The target is a MmcQ/YjbR family DNA-binding protein from Bacteroidales.

Target sequence: MNIEDVRLECVSCHPAVEETFPFDDTNLVMKIGGKMFALLPLDNPDTISLKCDPALAVELRERYAGINPAWHFNKVHWIQIDISSVPDDVIRAQVAMSFSLVADKLTRKAKASLGL

Starting nanobody, numbered sequentially along the chain: QVQLVETGGGLVQAGGSLRLSCAASGRTSIIYAMAWFRQAPGTEREFVALIDVVGYTEYADSVKGRFVISRDNDKNMAYLQMNSLKSEDTAIYYCGAISAALAGGNPYSQKDYYWGQGTQVTVSS

This is the structural model for those sequences.
Amino acid sequence: MNIEDVRLECVSCHPAVEETFPFDDTNLVMKIGGKMFALLPLDNPDTISLKCDPALAVELRERYAGINPAWHFNKVHWIQIDISSVPDDVIRAQVAMSFSLVADKLTRKAKASLGL
Amino acid sequence: QVQLVETGGGLVQAGGSLRLSCAASGRTSIIYAMAWFRQAPGTEREFVALIDVVGYTEYADSVKGRFVISRDNDKNMAYLQMNSLKSEDTAIYYCGAISAALAGGNPYSQKDYYWGQGTQVTVSS
């Protein structure tokens, strides 16, 4: 997958997904209910960062050489993925899992208002 | 790590309906997708339907338009609504779950699924 394919995968998770640039004009941050679930560096488009369950993150890093602890995030709860070397179906699954993890932790009121 | 329990099987007349339920427990936070498979005597277990954590669904051609898979994330439940049942739908129905670490595999492959013990569905003429 390329970075545009990942962007489309993120947007397809739910109609309420927001595309934002909270840090600069090159790091695209995907949010649901104001909470980030993906970071897509548009100027270095080989790696993405996703939120991940800690036990799953350990298993993914052991299984895929292209999956590593995230640099500027909580390494326990975030992974970096090399989208040129990790299989497409794995990337799609981790996008969906990151979205689900973040969306599930929203308040019941926020979930209802967003159609979750 | 993940336990699955199926309910809702039974005897039903051809043309009738049944709703199967699957309850997941244990380390449910790793589940990417839940699925239904079925096995008739003398055959291999075959794919029926799948639903992932964002609501994407897949169906076997033989059940398209008759069966509907759904899930309730808050309750860790998956459901299979089976309508317009035929005698060839008679089988043991198994709930399966796949870890997000294995999601790049063939969804029709059985070896990396967590499995329930199955529930019998019998469709009589």

All structures and binding effects described here were computed, and none was measured.

## Variant 1: Ile31

Mutating Ile31 to Leu in CDR1 was predicted to be detrimental, and the starting design remained the reference. Ile31 had only grazed the target's Met97, yet the variant could not be placed on the target with confidence. So marginal a contact does not explain the loss.

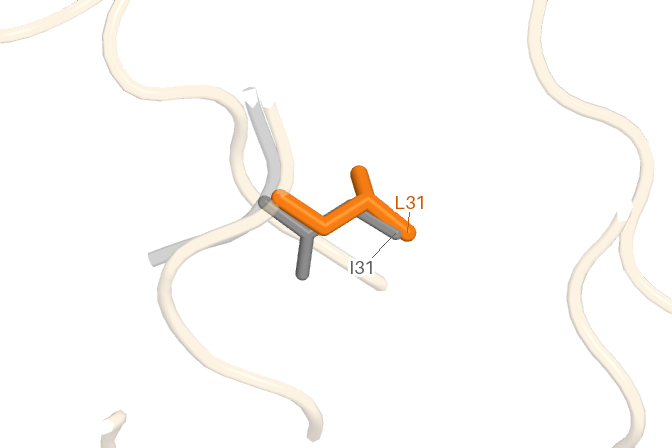
Ile31 to Leu, overlaid on the reference pose with the old side chain gray and the new one orange; target residues, blue in these close-ups, are too distant to appear here. Each close-up shows one of several predicted models, with close polar atoms joined by dashes; the text counts only contacts that most of the models share.

## Variant 2: Leu102

The binder with Leu102 to Asp in CDR3 was a weaker predicted hit than the reference. Leu102 had packed against the target's Arg63. Aspartate might seem a natural partner for arginine, but no reliable complex emerged. The leucine probably used the aliphatic stem of Arg63, where a short carboxylate would be a poor substitute.

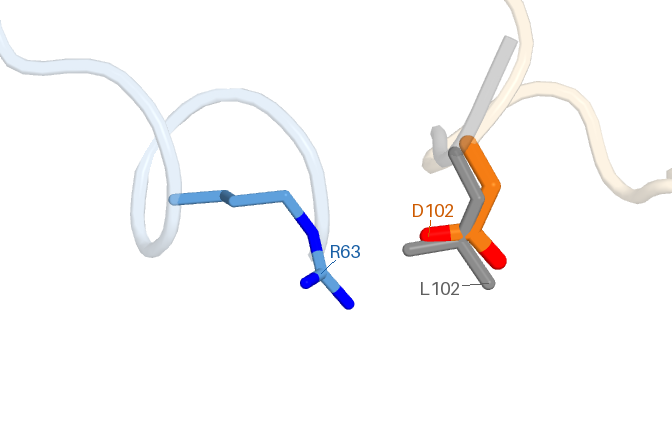
Leu102 to Asp, overlaid on the reference pose, beside target Arg63.

## Variant 3: Arg27, Ile30, Ala100 and Ala101

With Arg27 to Gly and Ile30 to Ala in CDR1, plus Ala100 to Trp and Ala101 to Leu in CDR3, predicted affinity fell. The CDR1 pair had made only glancing contacts. Ala100 had packed on the target's Leu56 and Met97, and Ala101 on its Glu59, with their backbones hydrogen-bonded to its Gln94 and Tyr64, respectively. The variant's binding mode was uncertain. Crowding by tryptophan is plausible, but no single mutation can be blamed.

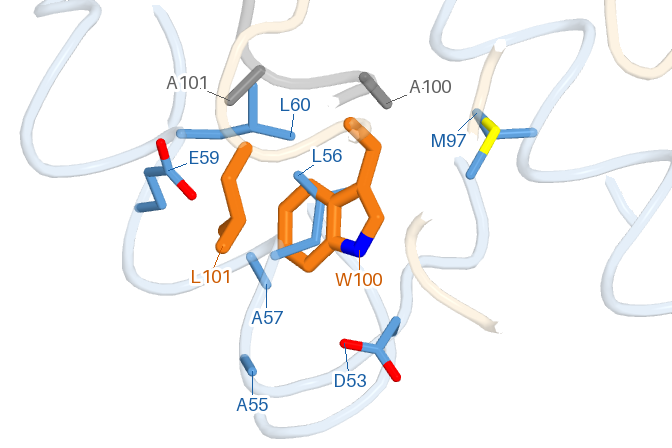
Ala100 to Trp and Ala101 to Leu, overlaid on the reference pose, near target Leu56, Glu59, Leu60 and Met97.

## Variant 4: Arg27, Tyr32, Val53 and Gly104

Combining Arg27 to Lys, Tyr32 to Ile, Val53 to Leu and Gly104 to Arg placed the binder below the reference in predicted binding. Tyr32 in CDR1 and Val53 in CDR2 had together covered Ala93, Ala96, Met97 and Ser100 on a target helix, while the other two sites were peripheral. No dependable complex was found. Reshaping both packing residues may have spoiled the fit, though the mutations cannot be separated.

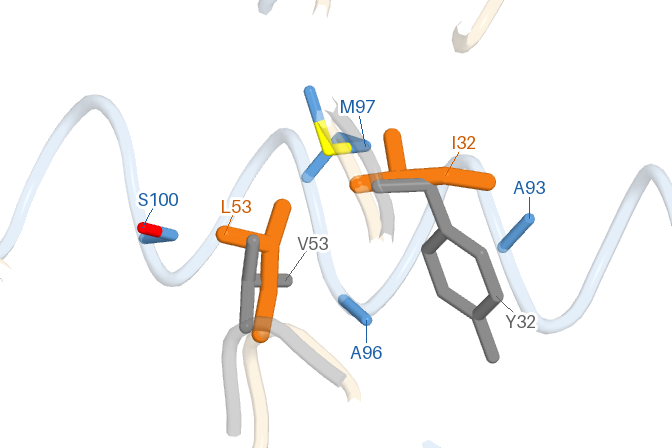
Val53 to Leu and Tyr32 to Ile, overlaid on the reference pose, with target Ala93, Ala96, Met97 and Ser100.

## Variant 5: Tyr32

The Tyr32 to Glu variant was scored as detrimental to predicted binding. The tyrosine had lain against the target's Ala93 and Met97, and without it the docking became uncertain. Glutamate removes a broad aromatic face and brings charge to a nonpolar patch, either of which could account for the result.

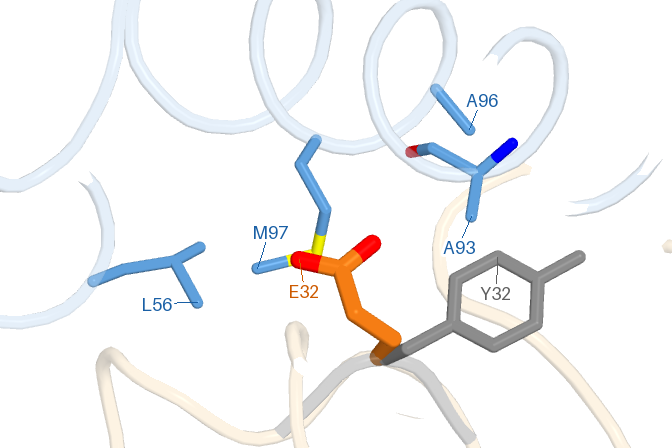
Tyr32 to Glu, overlaid on the reference pose, with target Leu56, Ala93, Ala96 and Met97.

## Variant 6: Ala101

The binder with Ala101 to Leu alone was a stronger predicted hit and became the reference. This CDR3 residue kept its backbone hydrogen bond to the target's Tyr64 and its packing on Glu59, and now also reached the target's Leu56 and Leu60. Added hydrophobic contact with that helix probably explains the gain. The loss in variant 3 therefore seems to have required its other mutations.

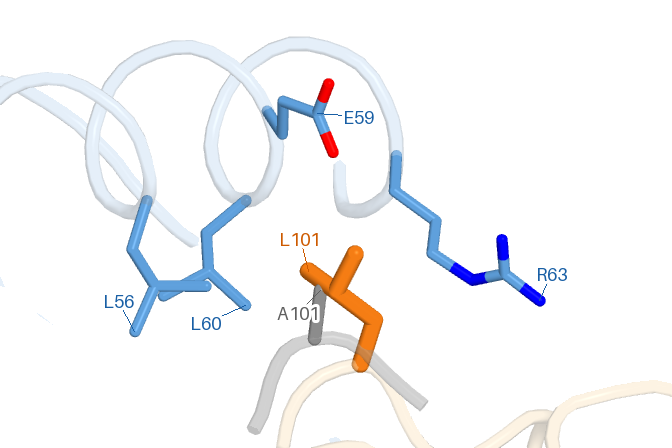
Ala101 to Leu, with target Leu56, Glu59, Leu60 and Arg63.

## Variant 7: Val53

With Val53 to Trp, predicted affinity fell sharply. The valine had sat against the target's Ala96, Met97 and Ser100, and the variant had no trustworthy placement. A compact side chain already in contact with a helix presumably leaves little room for an indole ring.

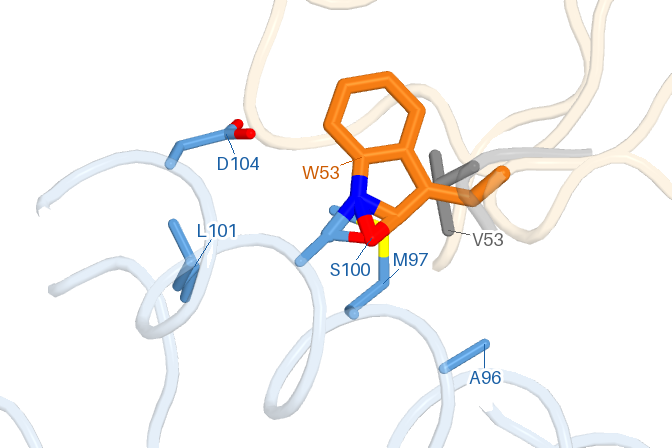
Val53 to Trp, with target Ala96, Met97, Ser100, Leu101 and Asp104.

## Variant 8: Tyr56

Mutating Tyr56 to Arg in CDR2 put predicted binding far above the reference, and the mutation was carried forward. The tyrosine had made no consistent target contact. Arginine formed a salt bridge with the target's Glu9 and a hydrogen bond to its Ser12, about a helical turn away. These polar contacts apparently more than repaid the loss of packing by the binder's Ile30 and Ala100 on the target's Leu56.

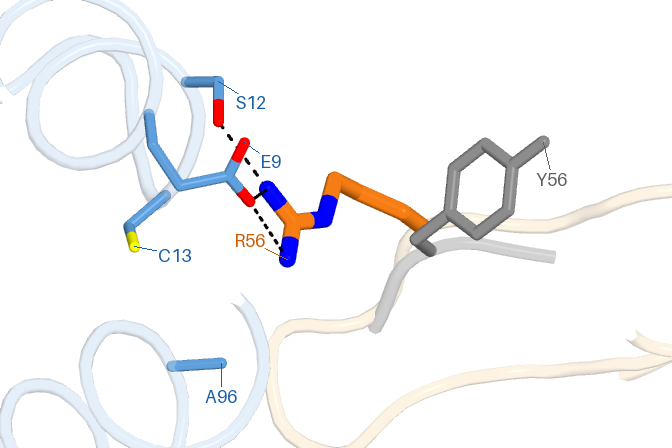
Tyr56 to Arg, with target Glu9, Ser12, Cys13 and Ala96.

## Variant 9: Ala103

Ala103 to Val in CDR3 proved inconsequential in the prediction and was not kept. Alanine had brushed the target's Asp89, Val90 and Ala93, whereas valine brushed its Tyr64, so neither offered substantial packing. The binder's framework Asp74 also came near the like-charged Asp104 of the target.

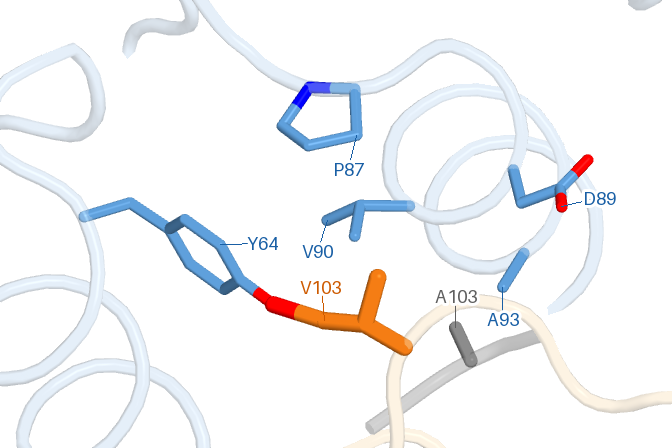
Ala103 to Val, with target Tyr64, Asp89, Val90 and Ala93.

## Variant 10: Leu101

The binder with Leu101 to Trp was a weaker predicted hit than the reference. Tryptophan packed on the same target residues as leucine did in the reference (Leu56, Glu59, Leu60 and Arg63), but the backbone hydrogen bond to the target's Tyr64 disappeared. The bulky ring may have displaced the loop, a cost that renewed contact between the binder's Ala100 and the target's Leu56 did not offset.

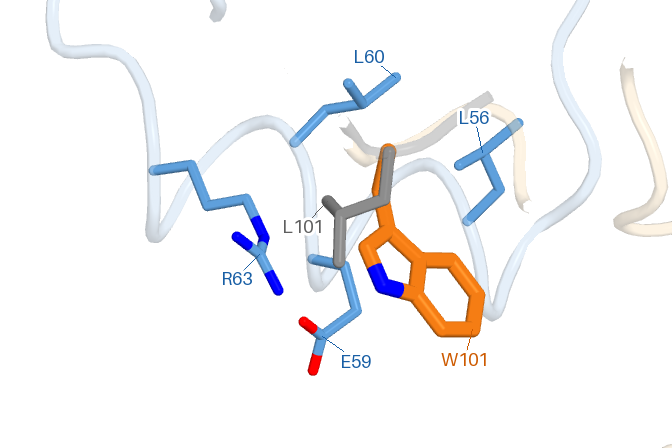
Leu101 to Trp, with target Leu56, Glu59, Leu60 and Arg63.

## Variant 11: Leu102

With Leu102 to Tyr, predicted affinity stayed about where it was, and leucine was retained. Both side chains packed on the target's Arg63. Together with the aspartate result, this suggests that the site accepts uncharged side chains of quite different shapes.

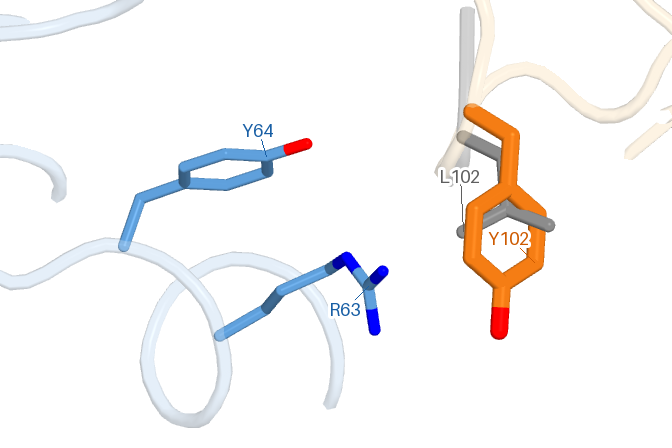
Leu102 to Tyr, with target Arg63 and Tyr64.

## Variant 12: Ser29, Val54, Arg56 and Gly104

The combination of Ser29 to Gly, Val54 to Pro, Arg56 to Tyr and Gly104 to Thr ranked far below the reference in predicted binding. Its position on the target was unresolved. Reverting Arg56 removed the side chain that bonded to the target's Glu9 and Ser12, a likely cost given variant 8. Proline may also have distorted CDR2 where Val54 had packed on the target's Cys13, Ala96 and Phe99. The other two sites had made only faint contacts, and individual effects remain unknown.

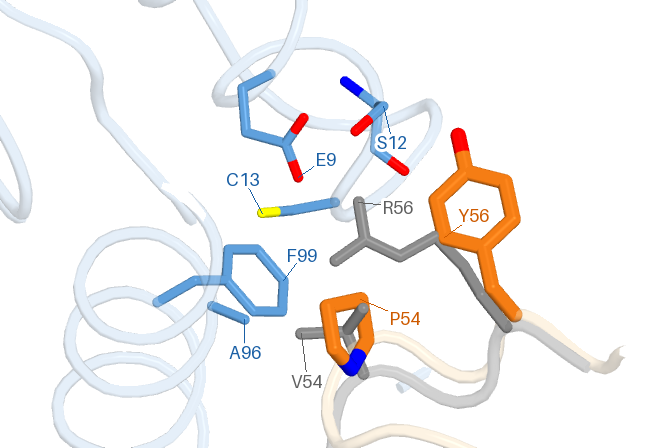
Arg56 to Tyr and Val54 to Pro, overlaid on the reference pose, with target Glu9, Ser12, Cys13, Ala96 and Phe99.

## Variant 13: Leu102

The Leu102 to Val variant made little predicted difference, so the reference stood. The shorter valine only skimmed the target's Arg63, while the binder's Ile30 regained packing on the target's Leu56. Close packing at position 102 thus seemed dispensable, and aspartate's earlier penalty more likely reflected its charge than lost contact.

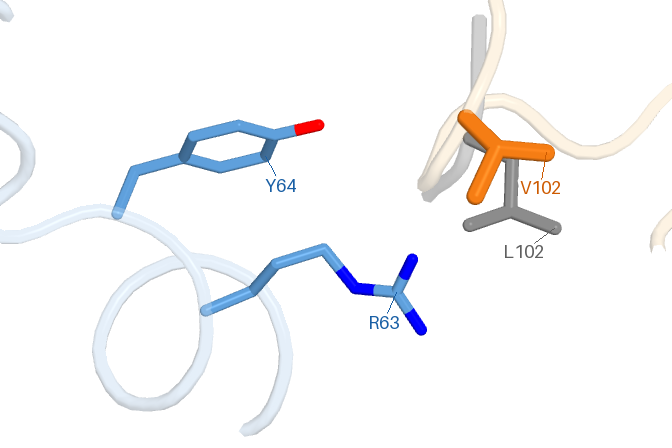
Leu102 to Val, with target Arg63 and Tyr64.

## Variant 14: Ser99, Leu101, Gly104 and Gly105

The binder with Ser99 to His, Leu101 to Ala, Gly104 to Thr and Gly105 to Arg, all in CDR3, was a stronger predicted hit and became the reference. His99 hydrogen-bonded to the target's Glu59, where serine had made no lasting contact. Arg105 packed on the target's Asp89 and made a backbone hydrogen bond to it, while Thr104, like the glycine before it, scarcely reached that residue. Ala101 gave up much of leucine's packing but kept the target's Leu60 and the backbone bond to Tyr64.

Elsewhere, the binder's Ser29 gained a hydrogen bond to the target's Asp53, Ile30 packed on the target's Leu56, and Asp74 approached the target's Asp104. The new polar contacts may have outweighed the lost packing, but the gain belongs to the set as a whole.

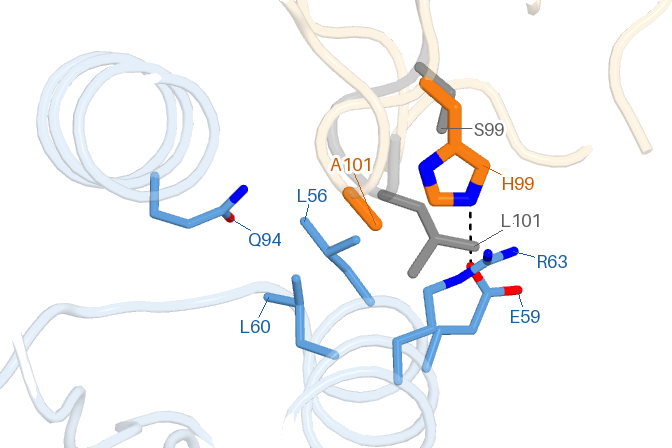
Leu101 to Ala and Ser99 to His, with target Leu56, Glu59, Leu60, Arg63 and Gln94.

## Variant 15: Ser29, Ile31, Arg56 and Ala101

With Ser29 to Asn, Ile31 to Arg, Arg56 to Thr and Ala101 to Ile, predicted affinity dropped steeply. No convincing complex was obtained. Threonine cannot replace the salt bridge from Arg56 to the target's Glu9, which makes it a likely contributor. The other mutations altered Ser29's hydrogen-bonding group at the target's Asp53, put a charge near its Met97 and added a branched side chain by its Leu60, so the blame cannot be apportioned.

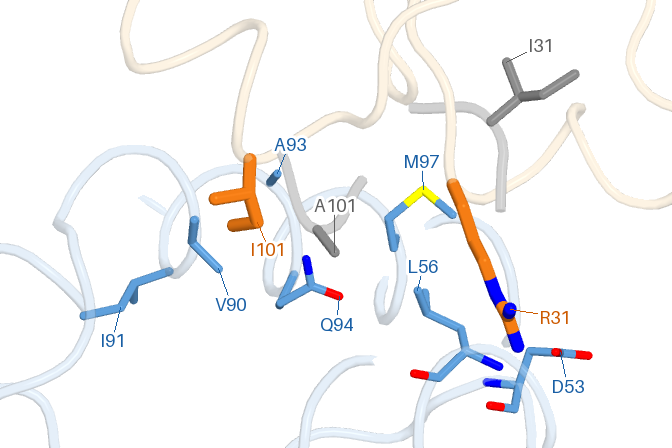
Ala101 to Ile and Ile31 to Arg, overlaid on the reference pose, with target residues including Asp53, Leu56, Gln94 and Met97.

## Variant 16: His99

Mutating His99 to Thr left the binder below the reference in predicted binding. The hydrogen bond to the target's Glu59 vanished, and threonine found no stable partner, although the binder's Ala101 now packed on Glu59. Threonine, like the original serine, is probably too short, which supports a role for histidine in the gain of variant 14.

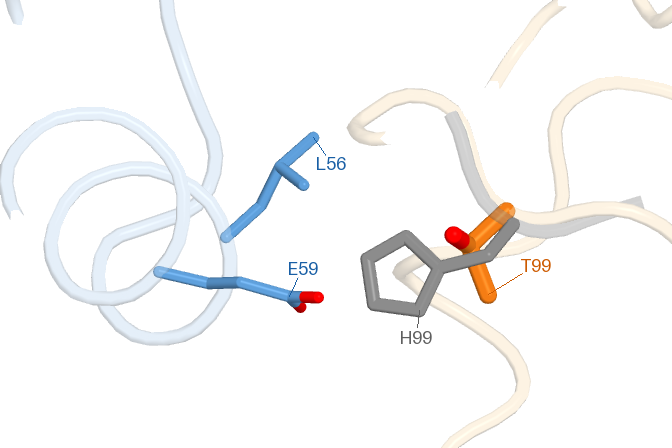
His99 to Thr, with target Leu56 and Glu59.

## Variant 17: Arg56

The Arg56 to Lys variant was predicted to bind about as well as the reference, and arginine stayed. Lysine preserved the salt bridge to the target's Glu9 and the hydrogen bond to its Ser12, and also packed on Ser12. What matters here appears to be a positive charge on a long side chain.

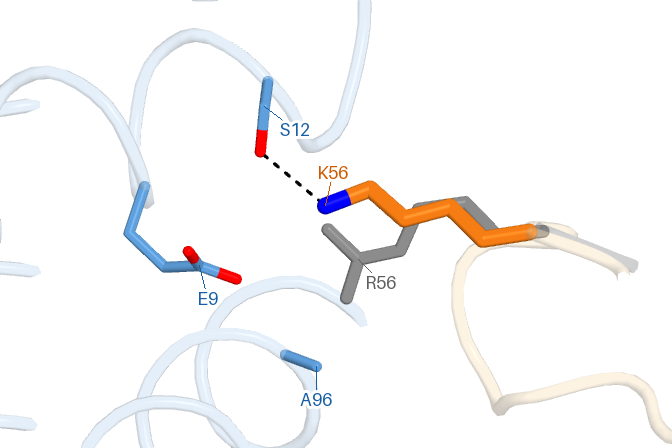
Arg56 to Lys, with target Glu9, Ser12 and Ala96.

## What the predictions favor

The best design was variant 14, predicted to bind far better than the start and with a confidently modelled interface. It carried Tyr56 to Arg, Ser99 to His, Gly104 to Thr and Gly105 to Arg.

Final sequence: QVQLVETGGGLVQAGGSLRLSCAASGRTSIIYAMAWFRQAPGTEREFVALIDVVGRTEYADSVKGRFVISRDNDKNMAYLQMNSLKSEDTAIYYCGAIHAALATRNPYSQKDYYWGQGTQVTVSS

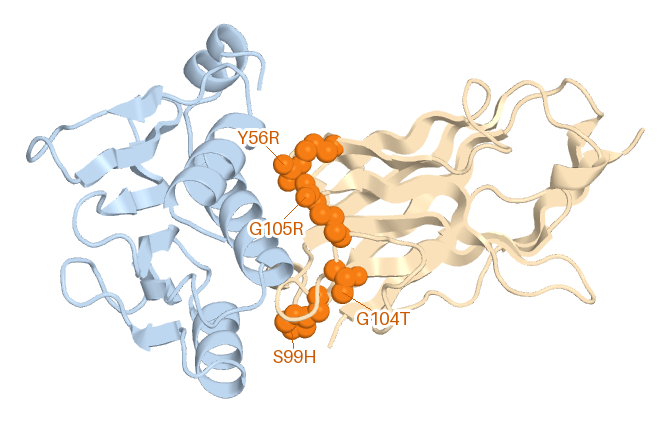
The final complex, with the target pale blue, the binder pale orange and the side chains that differ from the start as orange spheres.

The predictions favor a nonpolar core surrounded by partners for the target's acidic residues. In the core, the binder's aromatic Tyr32 and compact Val53 and Val54 cover the helix bearing the target's Ala93, Ala96, Met97 and Phe99. Binder Ala100 and Ala101 hold CDR3 through backbone bonds to the target's Gln94 and Tyr64. Leucine at binder position 101 also helped, though it was not tested alongside His99.

At the edges, the clearest preference is for arginine or lysine at binder position 56, facing the target's Glu9 and Ser12, followed by histidine at 99, reaching its Glu59. The final model also pairs binder Arg27 with target Glu59, Ser29 with Asp53 and Arg105 with Asp89, though none of these was tested alone. Binder position 102 accepts leucine, tyrosine or valine.

On the binder, the predictions argue against acidic residues at 32 or 102, tryptophan at 53 or 101, leucine at 31, threonine at 99 and losing the positive charge at 56.